Biochemist: The surface this 90-residue minibinder covers on kinase-associated protein B from Marinococcus is formed by strands, loops and a stretch of helix.

The target sequence is: MEQYRFPYKSGVYVGIPVKENPEQWLMEVQIVLEHPRQGDLHQPKKTNVPIFHERRALAEKEKIWVQKKAVKPLETVPDMTYKESLRQAFDAYEQELESKEDEFSQKSLKTLHAVKADYERQKLL

The starting binder is: MKEKIKKKLKEIKYILDELKEYSQDVKNAYLVVEELVKELEEVEGEDEELHESIKTQVKILIRRKIDFVSVNKKLGEEVYKLLLEILKLL

Here is the predicted structure of the unmutated complex.
């Protein structure tokens, strides 16, 4: 089975196509490459929005329809489990936010900590 | 059991079909559910591997409750209720 890189709501994943329609792949998630950003995707870097969204990474084996043009082949796939990939992607994003002092990054970090607690309850971290 | 699960998934599909034009999240969920229904229609008898796959996707959809209720509270709550009922069957 060929593995592909695909984005979903600012997160980036590796997965396999399990079904298709004319314009989309049904992708099954295998690992997380980049954790999704918190906040409003249409109003990036703003804190005063109607909803400052919490976003969890797509779950292991989650099936999600993605536009074919956004799906890209991979030459190499990191040799890691879903749990390891989530830890790595989460830590990289958390560290990025911790290095910044602006209001958006601080609100994002606070929101991400609520997401972290949820991962810990599910024993994903 | 297959027929009960399929009936409930079809009910979810019909609700999501009505809501899908208001949210890409709902449209994606609709298409996922549509595929699950097709898979059940294509398999003869009981298929344990398919039932495990359905159980996995249902658990994931249950956690997406906010995607549905944010578009329509009453219909979103009905989707959530139907998903829980499917989980009890599996």
């Amino acid at each position: 089975m060929e593995q592909y890189r695909f984005p979903y709501k600012s997160g980036v994943y590796v997965g396999i196509p399990v079904k298709e329609n004319p314009e989309q792949w049904l992708m099954e998630v295998q690992i997380v490459l980049e954790h999704p950003r918190q906040g409003d995707l249409h109003q990036p870097k703003k804190t005063n929005v109607p909803i400052f969204h919490e976003r969890r990474a797509l779950a292991e084996k989650e099936k999600i329809w993605v536009q074919k043009k956004a799906v890209k082949p991979l030459e190499t796939v990191p040799d890691m489990t879903y749990k390891e990939s989530l830890r790595q992607a989460f830590d990289a994003y958390e560290q990025e936010l911790e290095s910044k002092e602006d209001e958006f990054s601080q609100k994002s970090l606070k929101t991400l900590h609520a997401v972290k607690a949820d991962y810990e309850r599910q024993k994903l971290l | 059991m297959k027929e009960k699960i399929k009936k409930k998934l079809k009910e979810i599909k019909y609700i999501l079909d009505e809501l899908k034009e208001y949210s890409q999240d709902v449209k994606n969920a609709y298409l996922v559910v549509e595929e699950l229904v097709k898979e059940l229609e294509e398999v003869e008898g009981e298929d344990e591997e398919l039932h495990e796959s359905i159980k996995t996707q249902v658990k994931i959809l249950i956690r997406r409750k906010i995607d549905f209720v944010s578009v329509n509270k009453k219909l979103g709550e009905e989707v959530y209720k139907l998903l829980l009922e499917i989980l009890k069957l599996l």

How do they fit together?

Structural biologist: The structures and binding outcomes here are all computed predictions, not measurements. On the binder's second helix, D25 meets target Y8 and K9, N28 lies against target I64 and W65, L31 rests on that same tryptophan, and E35 reaches target K19 and L26. On its third helix, S53, Q57 and I60 follow the target stretch from A59 to K63, while binder R63 meets target R56 and Q122. Each round is compared with the reference, the best design so far.

Biochemist: Does Q24D+N28Q strengthen the binder's hold on the target?

Structural biologist: Yes, predicted binding strengthens, and this becomes the reference. Binder Q28 keeps the packing against target I64 and W65 and the hydrogen bond to the W65 backbone. One methylene longer than asparagine, it also reaches target Y8. Binder T56 gains contact with target K61, while position 24 has no steady partner before or after. The extra reach may be what helps, but the swaps come together.

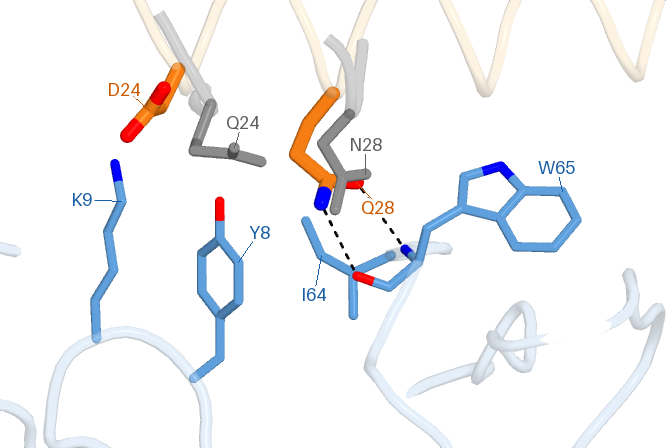
Q24D+N28Q is shown with old side chains in gray, new ones in orange, and target Y8, K9, I64 and W65 in blue. Throughout, dashed lines are the polar contacts of just the one model drawn; the description keeps to bonds found in a majority of the models.

Biochemist: Would you expect V32D+E35Q to help the binder engage?

Structural biologist: No, it should hinder engagement severely, and no reliable bound arrangement emerges. In the reference, binder V32 grazes target L26, K63 and W65, and E35 forms a salt bridge with target K19. Putting a carboxylate beside hydrophobic groups could be costly, as could neutralizing one partner of that bridge.

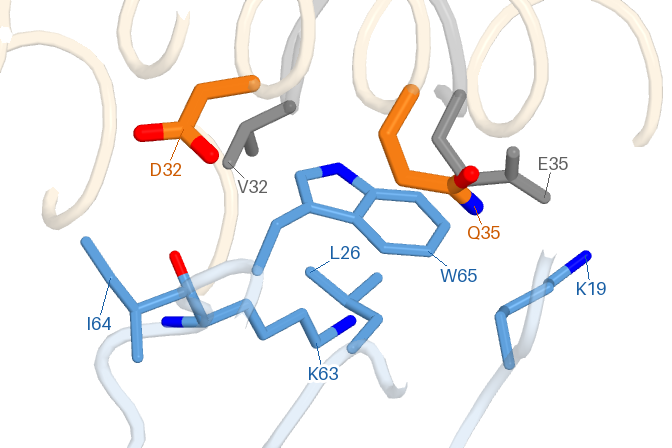
V32D+E35Q is shown near target K19, L26, K63 and W65.

Biochemist: True or false: relative to the reference, Q57R would favor binding.

Structural biologist: False; it is predicted to disfavor binding strongly. Binder Q57 lies against target K63 and hydrogen-bonds to the backbone of K61 and K63. With arginine, the binder cannot be placed confidently. An amide both donates and accepts hydrogen bonds, so the longer, donor-only arginine side chain probably cannot match that backbone.

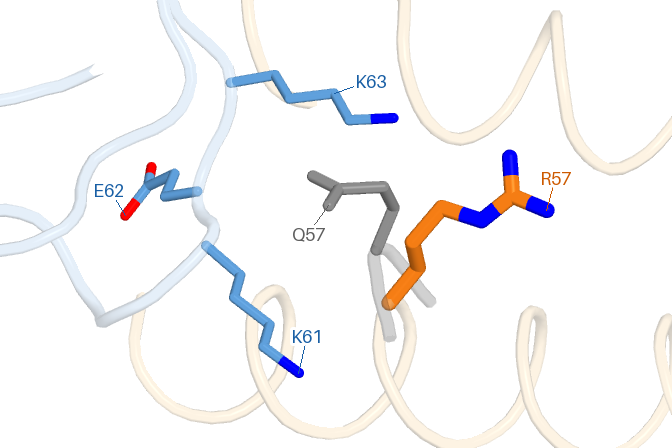
Q57R is shown beside target K61, E62 and K63.

Biochemist: Does V26I+L31G strengthen the hold?

Structural biologist: No, predicted binding gets much weaker, with no dependable model of the complex. Binder V26 has no steady target contact, whereas L31 rests on target W65. Glycine removes that side chain and can loosen a helix, and isoleucine might disturb the binder's own packing. Either could contribute.

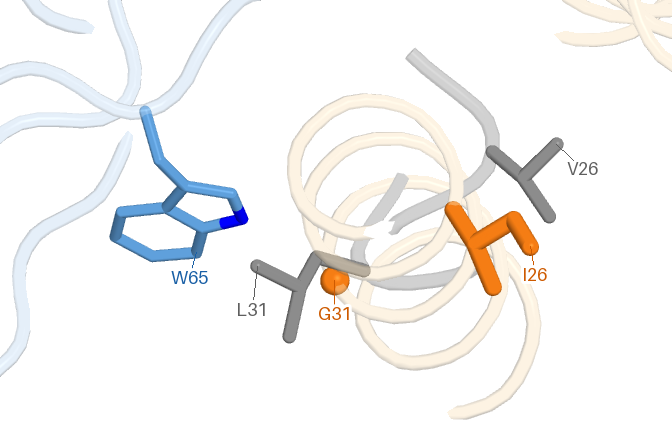
V26I+L31G is shown with target W65.

Biochemist: Would you expect E42Q+Q57E to help?

Structural biologist: No, it should hinder engagement greatly, and the binder's placement becomes uncertain. Binder E42 only brushes target K19, so Q57E is the likelier cause, though it is not isolated. Glutamate keeps glutamine's shape but cannot donate a hydrogen bond to the target backbone around K61 and K63.

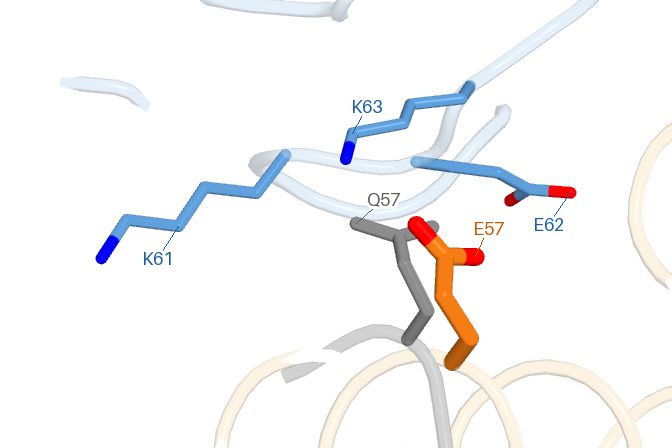
Q57E is shown beside target K61, E62 and K63.

Biochemist: True or false: L31G+R64H would favor binding.

Structural biologist: True, by prediction, and both swaps join the reference. Binder G31 trades leucine's packing against target W65 for a hydrogen bond from its own backbone to that residue. In the loop after the third helix, binder R64 only skims target R56 and E62, whereas H64 hydrogen-bonds to E62. A smaller, mostly neutral histidine may sit more comfortably near the target's arginine. L31G also appears in the unfavorable pairing with V26I, so the accompanying swap seems to matter, and glycine's own effect is unresolved.

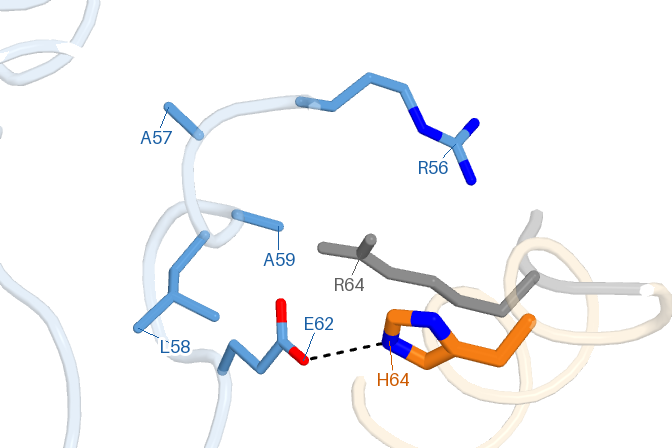
R64H is shown near target R56, A59 and E62.

Biochemist: Does D25L+Q28I tighten the binder's grip?

Structural biologist: No, modelled binding gets far weaker, and no convincing complex results. Binder D25 forms a salt bridge with target K9, and Q28 bonds to the backbone of target W65. Hydrocarbon side chains can do neither, which plausibly explains the loss.

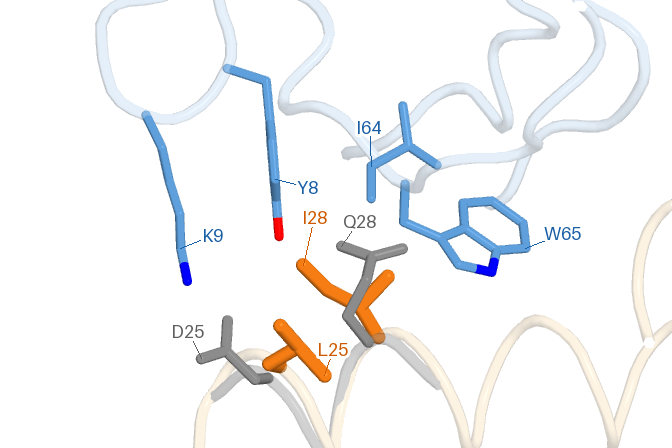
D25L+Q28I is laid onto the earlier design's pose, beside target Y8, K9, I64 and W65.

Biochemist: Would you expect Q28N alone to help?

Structural biologist: No, it should hinder engagement sharply. Yet binder N28, like glutamine, lies against target I64 and W65 and bonds to the W65 backbone, so the contacts do not explain the drop. This reversal does isolate a predicted preference for glutamine here.

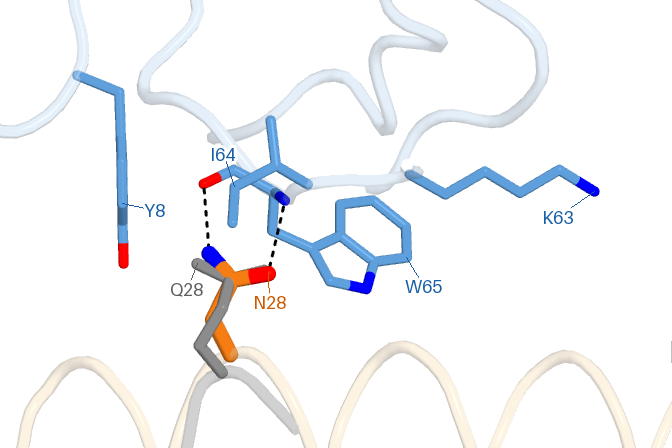
Q28N is shown with target Y8, K63, I64 and W65.

Biochemist: True or false: G31E+H64R would favor binding.

Structural biologist: False; it should strongly disfavor binding. Binder R64 makes a salt bridge with target E62, but E31 hardly meets target W65 and lacks glycine's backbone bond to it. Binder Q28 also loses its packing and hydrogen bond with that tryptophan, and E35 leaves target L26. The new charge pair apparently cannot offset the disruption along the second helix.

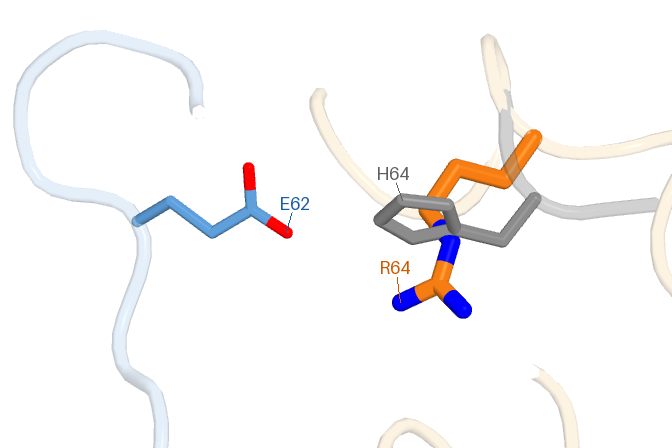
H64R is shown beside target E62.

Biochemist: Does Q28S+V32W strengthen the hold?

Structural biologist: No, computed binding is much weaker. Binder S28 keeps the bond to the target W65 backbone but packs only against I64. Bulky W32 presses on target K61, E62 and K63, and the binder shifts. Its D25 and K27 gain hydrogen bonds, but its G31, E35 and Q57 lose their links to target W65, L26 and K61, respectively. The new ring may be pushing the helices out of register.

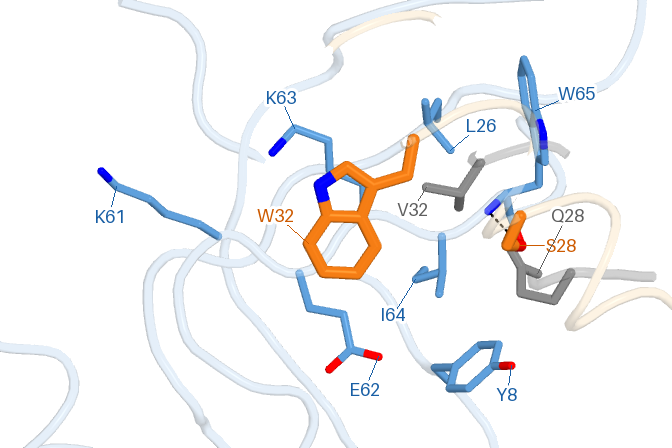
Q28S+V32W is shown with target Y8, L26 and K61 through W65.

Biochemist: Would you expect V32R+Q57Y to help engagement?

Structural biologist: No, it should hinder it badly, leaving no trustworthy placement. Arginine at binder position 32 would bring positive charge near target K63, and tyrosine at 57 is unlikely to reproduce the amide's bonds to the target backbone. Their effects cannot be separated here.

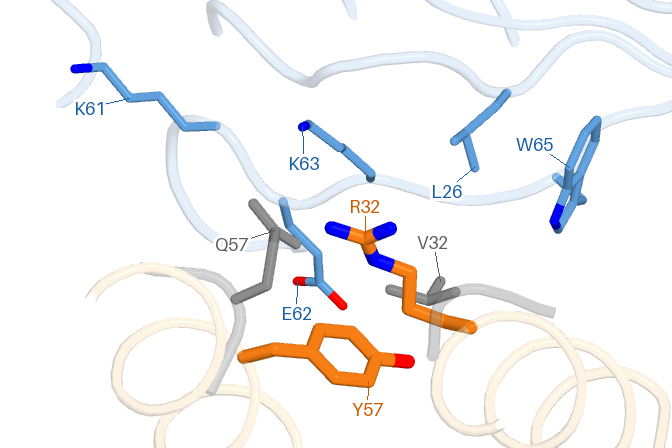
V32R+Q57Y is shown near target L26, K61, K63 and W65.

Biochemist: True or false: E18P+Q28N would favor binding.

Structural biologist: False; predicted binding falls a long way. Binder N28 keeps its hydrogen bond but stops packing against target W65. Binder G31 loses its bond to that residue, E35 leaves target L26, and Q57 loses its bond to the target K63 backbone. Position 18 has no steady target contact either way. Proline could strain the first helix, but Q28N is already costly alone.

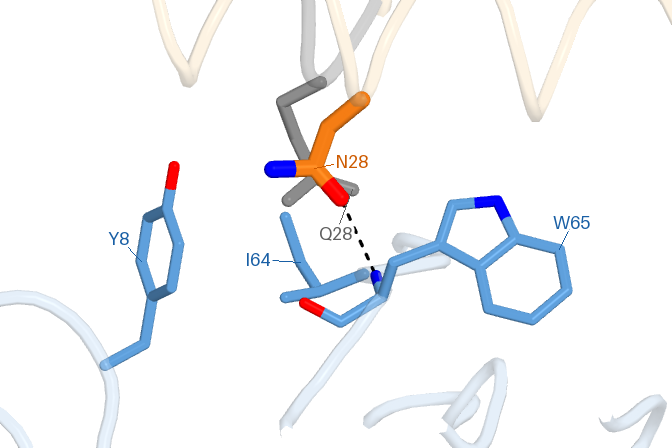
Q28N is shown beside target Y8, I64 and W65.

Biochemist: Does V32M improve the hold?

Structural biologist: No, expected binding weakens greatly, and the binder has no clear seat on the target. Its V32 touches target L26, K63 and W65 only lightly, but light contact need not mean spare room. Methionine is also hydrophobic, so the trouble probably lies in its length or shape.

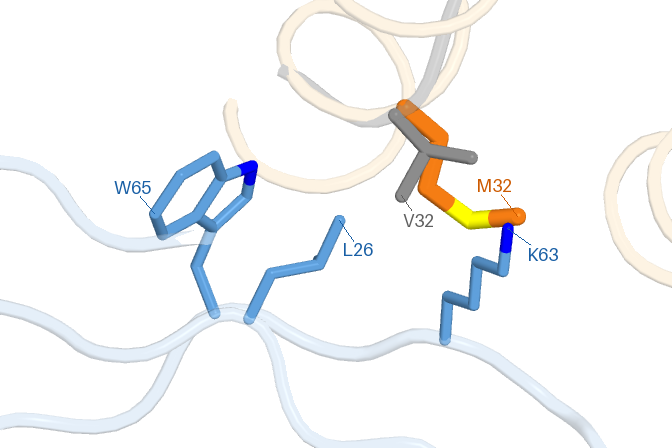
V32M is laid onto the earlier design's pose, near target L26, K63 and W65.

Biochemist: Would you expect M1Q to help?

Structural biologist: No, predicted engagement seems unaffected, and the reference stays. Neither residue at the binder's amino terminus makes a lasting target contact, which fits the indifference to polarity there.

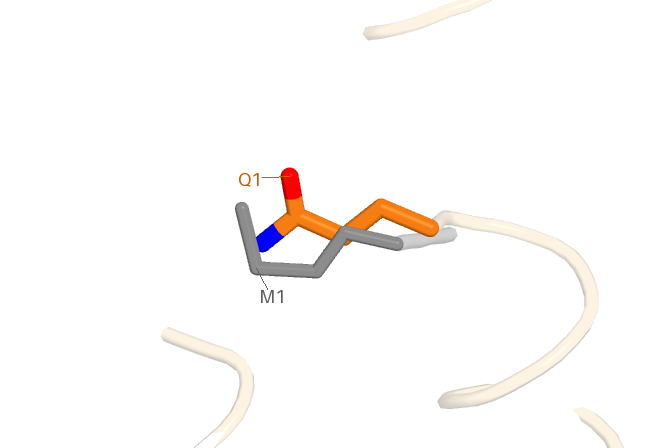
M1Q is shown with no target residue close enough to draw.

Biochemist: True or false: L61Y would favor binding.

Structural biologist: True, the prediction improves, and Y61 enters the reference. Neither leucine nor tyrosine at this third-helix position steadily contacts the target. Nearby, however, binder H64 gives up its hydrogen bond to target E62 to bond with and lie against target R56. The benefit may be indirect, with the aromatic ring adjusting how the helix end and loop sit.

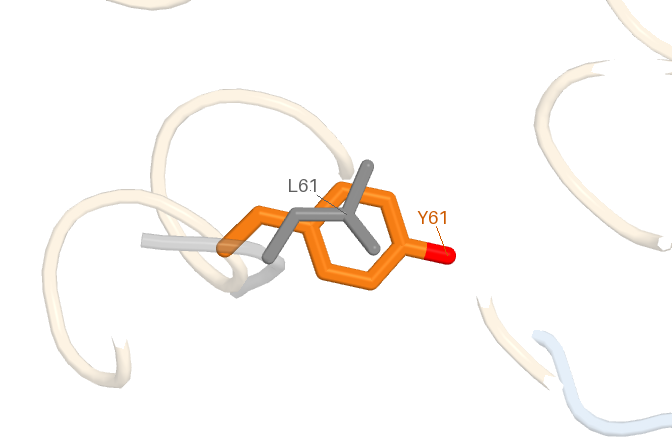
L61Y is shown with no target residue near enough to include.

Biochemist: Does Q57N+H64R strengthen the hold?

Structural biologist: No, modelled binding gets much weaker. The shorter binder N57 only grazes target E62 and K63, losing glutamine's backbone bonds. Binder R64 exchanges histidine's contacts with target R56 for a salt bridge to E62, and binder T56 settles against target K61. These gains seem poor compensation for the lost hydrogen bonds.

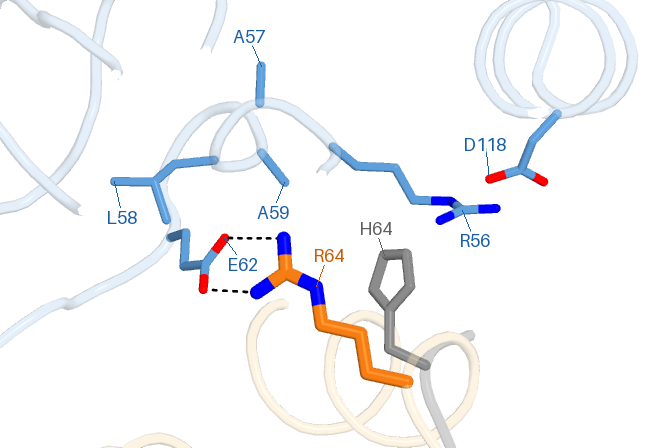
H64R is shown near target R56, A59, E62 and D118.

Biochemist: Would you expect Q57N+L90Q to help?

Structural biologist: No, it should be a large setback. Binder N57 bonds to the backbone of target K63 but misses K61, while position 90 has no steady partner either way. Binder E35 and E39 gain salt bridges to target K19 and K63, but Q28 leaves target Y8 and H64 leaves target R56. Asparagine's short reach is a likely cause, since both variants carrying it at 57 fare poorly.

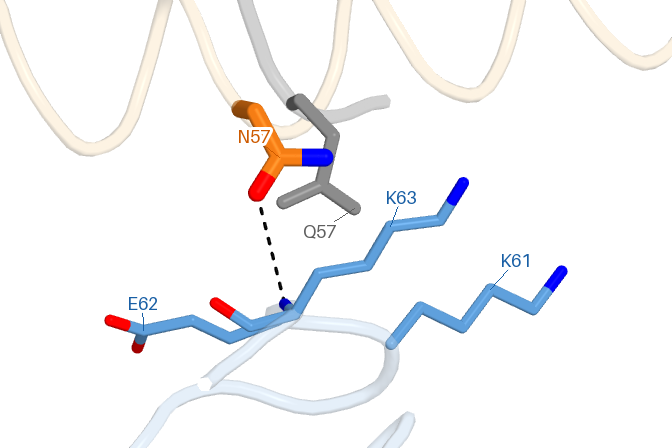
Q57N is shown beside target K61, E62 and K63.

Biochemist: True or false: Q28I alone would favor binding.

Structural biologist: False; it is expected to disfavor binding heavily, and the bound arrangement becomes uncertain. Binder Q28 nestles against target Y8, I64 and W65 while bonding to the W65 backbone. Isoleucine might seem suited to those hydrophobic neighbors, but it lacks the amide and branches close to the helix, which probably spoils the fit.

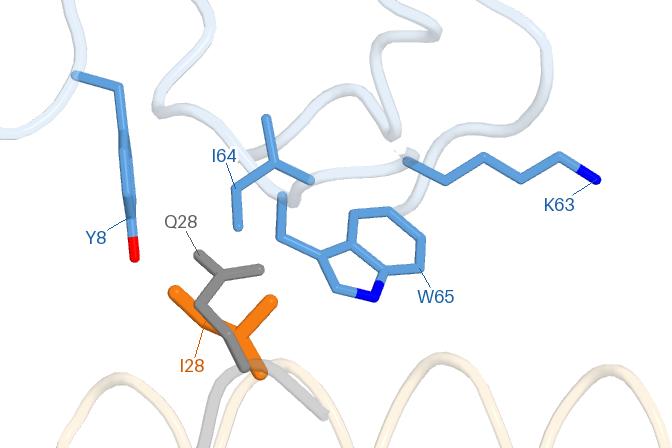
Q28I is shown with target Y8, K63, I64 and W65.

Biochemist: Does T56S+R63K strengthen the hold?

Structural biologist: No, predicted binding is far weaker. Binder S56 loses threonine's faint contact with target K61. Binder R63 lies against target Q122 and hydrogen-bonds to it despite the like charge of nearby target R121, whereas lysine scarcely reaches Q122. Binder Q57 also loses its bond to target K61 and its packing against target K63. Arginine's broad, flat end may matter more than its charge, though neither swap is isolated.

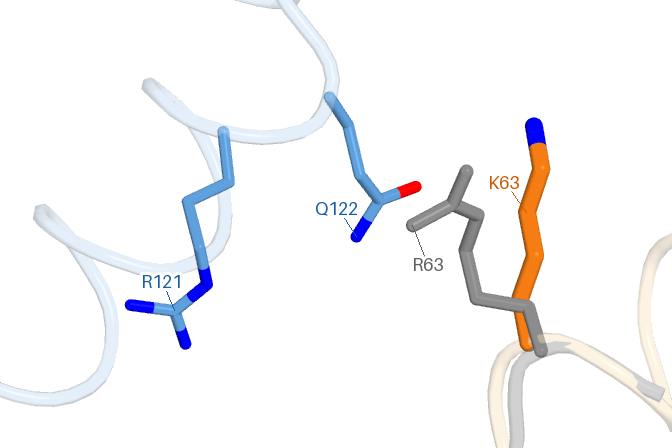
R63K is shown beside target R121 and Q122.

Biochemist: Which design comes out best overall?

Structural biologist: The one carrying Q24D+N28Q+L31G+L61Y+R64H. Its predicted binding is far better than the starting binder's, and its interface is modelled with confidence.

Its sequence is: MKEKIKKKLKEIKYILDELKEYSDDVKQAYGVVEELVKELEEVEGEDEELHESIKTQVKIYIRHKIDFVSVNKKLGEEVYKLLLEILKLL

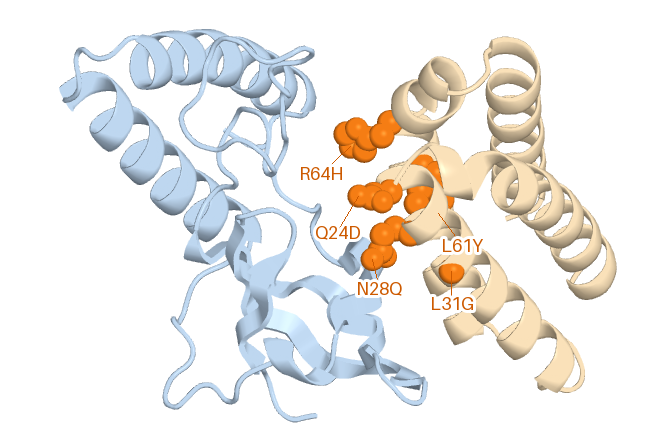
The whole final complex is shown with the target in pale blue, the binder in pale orange, and side chains that differ from the start as orange spheres.

Biochemist: So what does this target want from a binder?

Structural biologist: The predictions favor two glutamines that reach the target's backbone: binder Q28 at target W65, packed among Y8, I64 and W65, and binder Q57 at target K61 and K63. They also favor a compact valine at binder position 32. The best design has G31 offering its backbone to target W65, R63 bonding to target Q122 and H64 against target R56, although those positions change only in paired swaps. Binder Y61 appears to help indirectly.

Around these, binder D25 pairs with target K9, E35 and E39 lie against target K19, S53 bonds to target K63, and I60 supplies hydrophobic packing against target A59 and E62.

The predictions argue against shortening either glutamine or replacing its amide, and against bulk or charge at binder position 32. They also discourage trading well-placed hydrogen bonds and packing for extra salt bridges, even on a surface this rich in charged residues.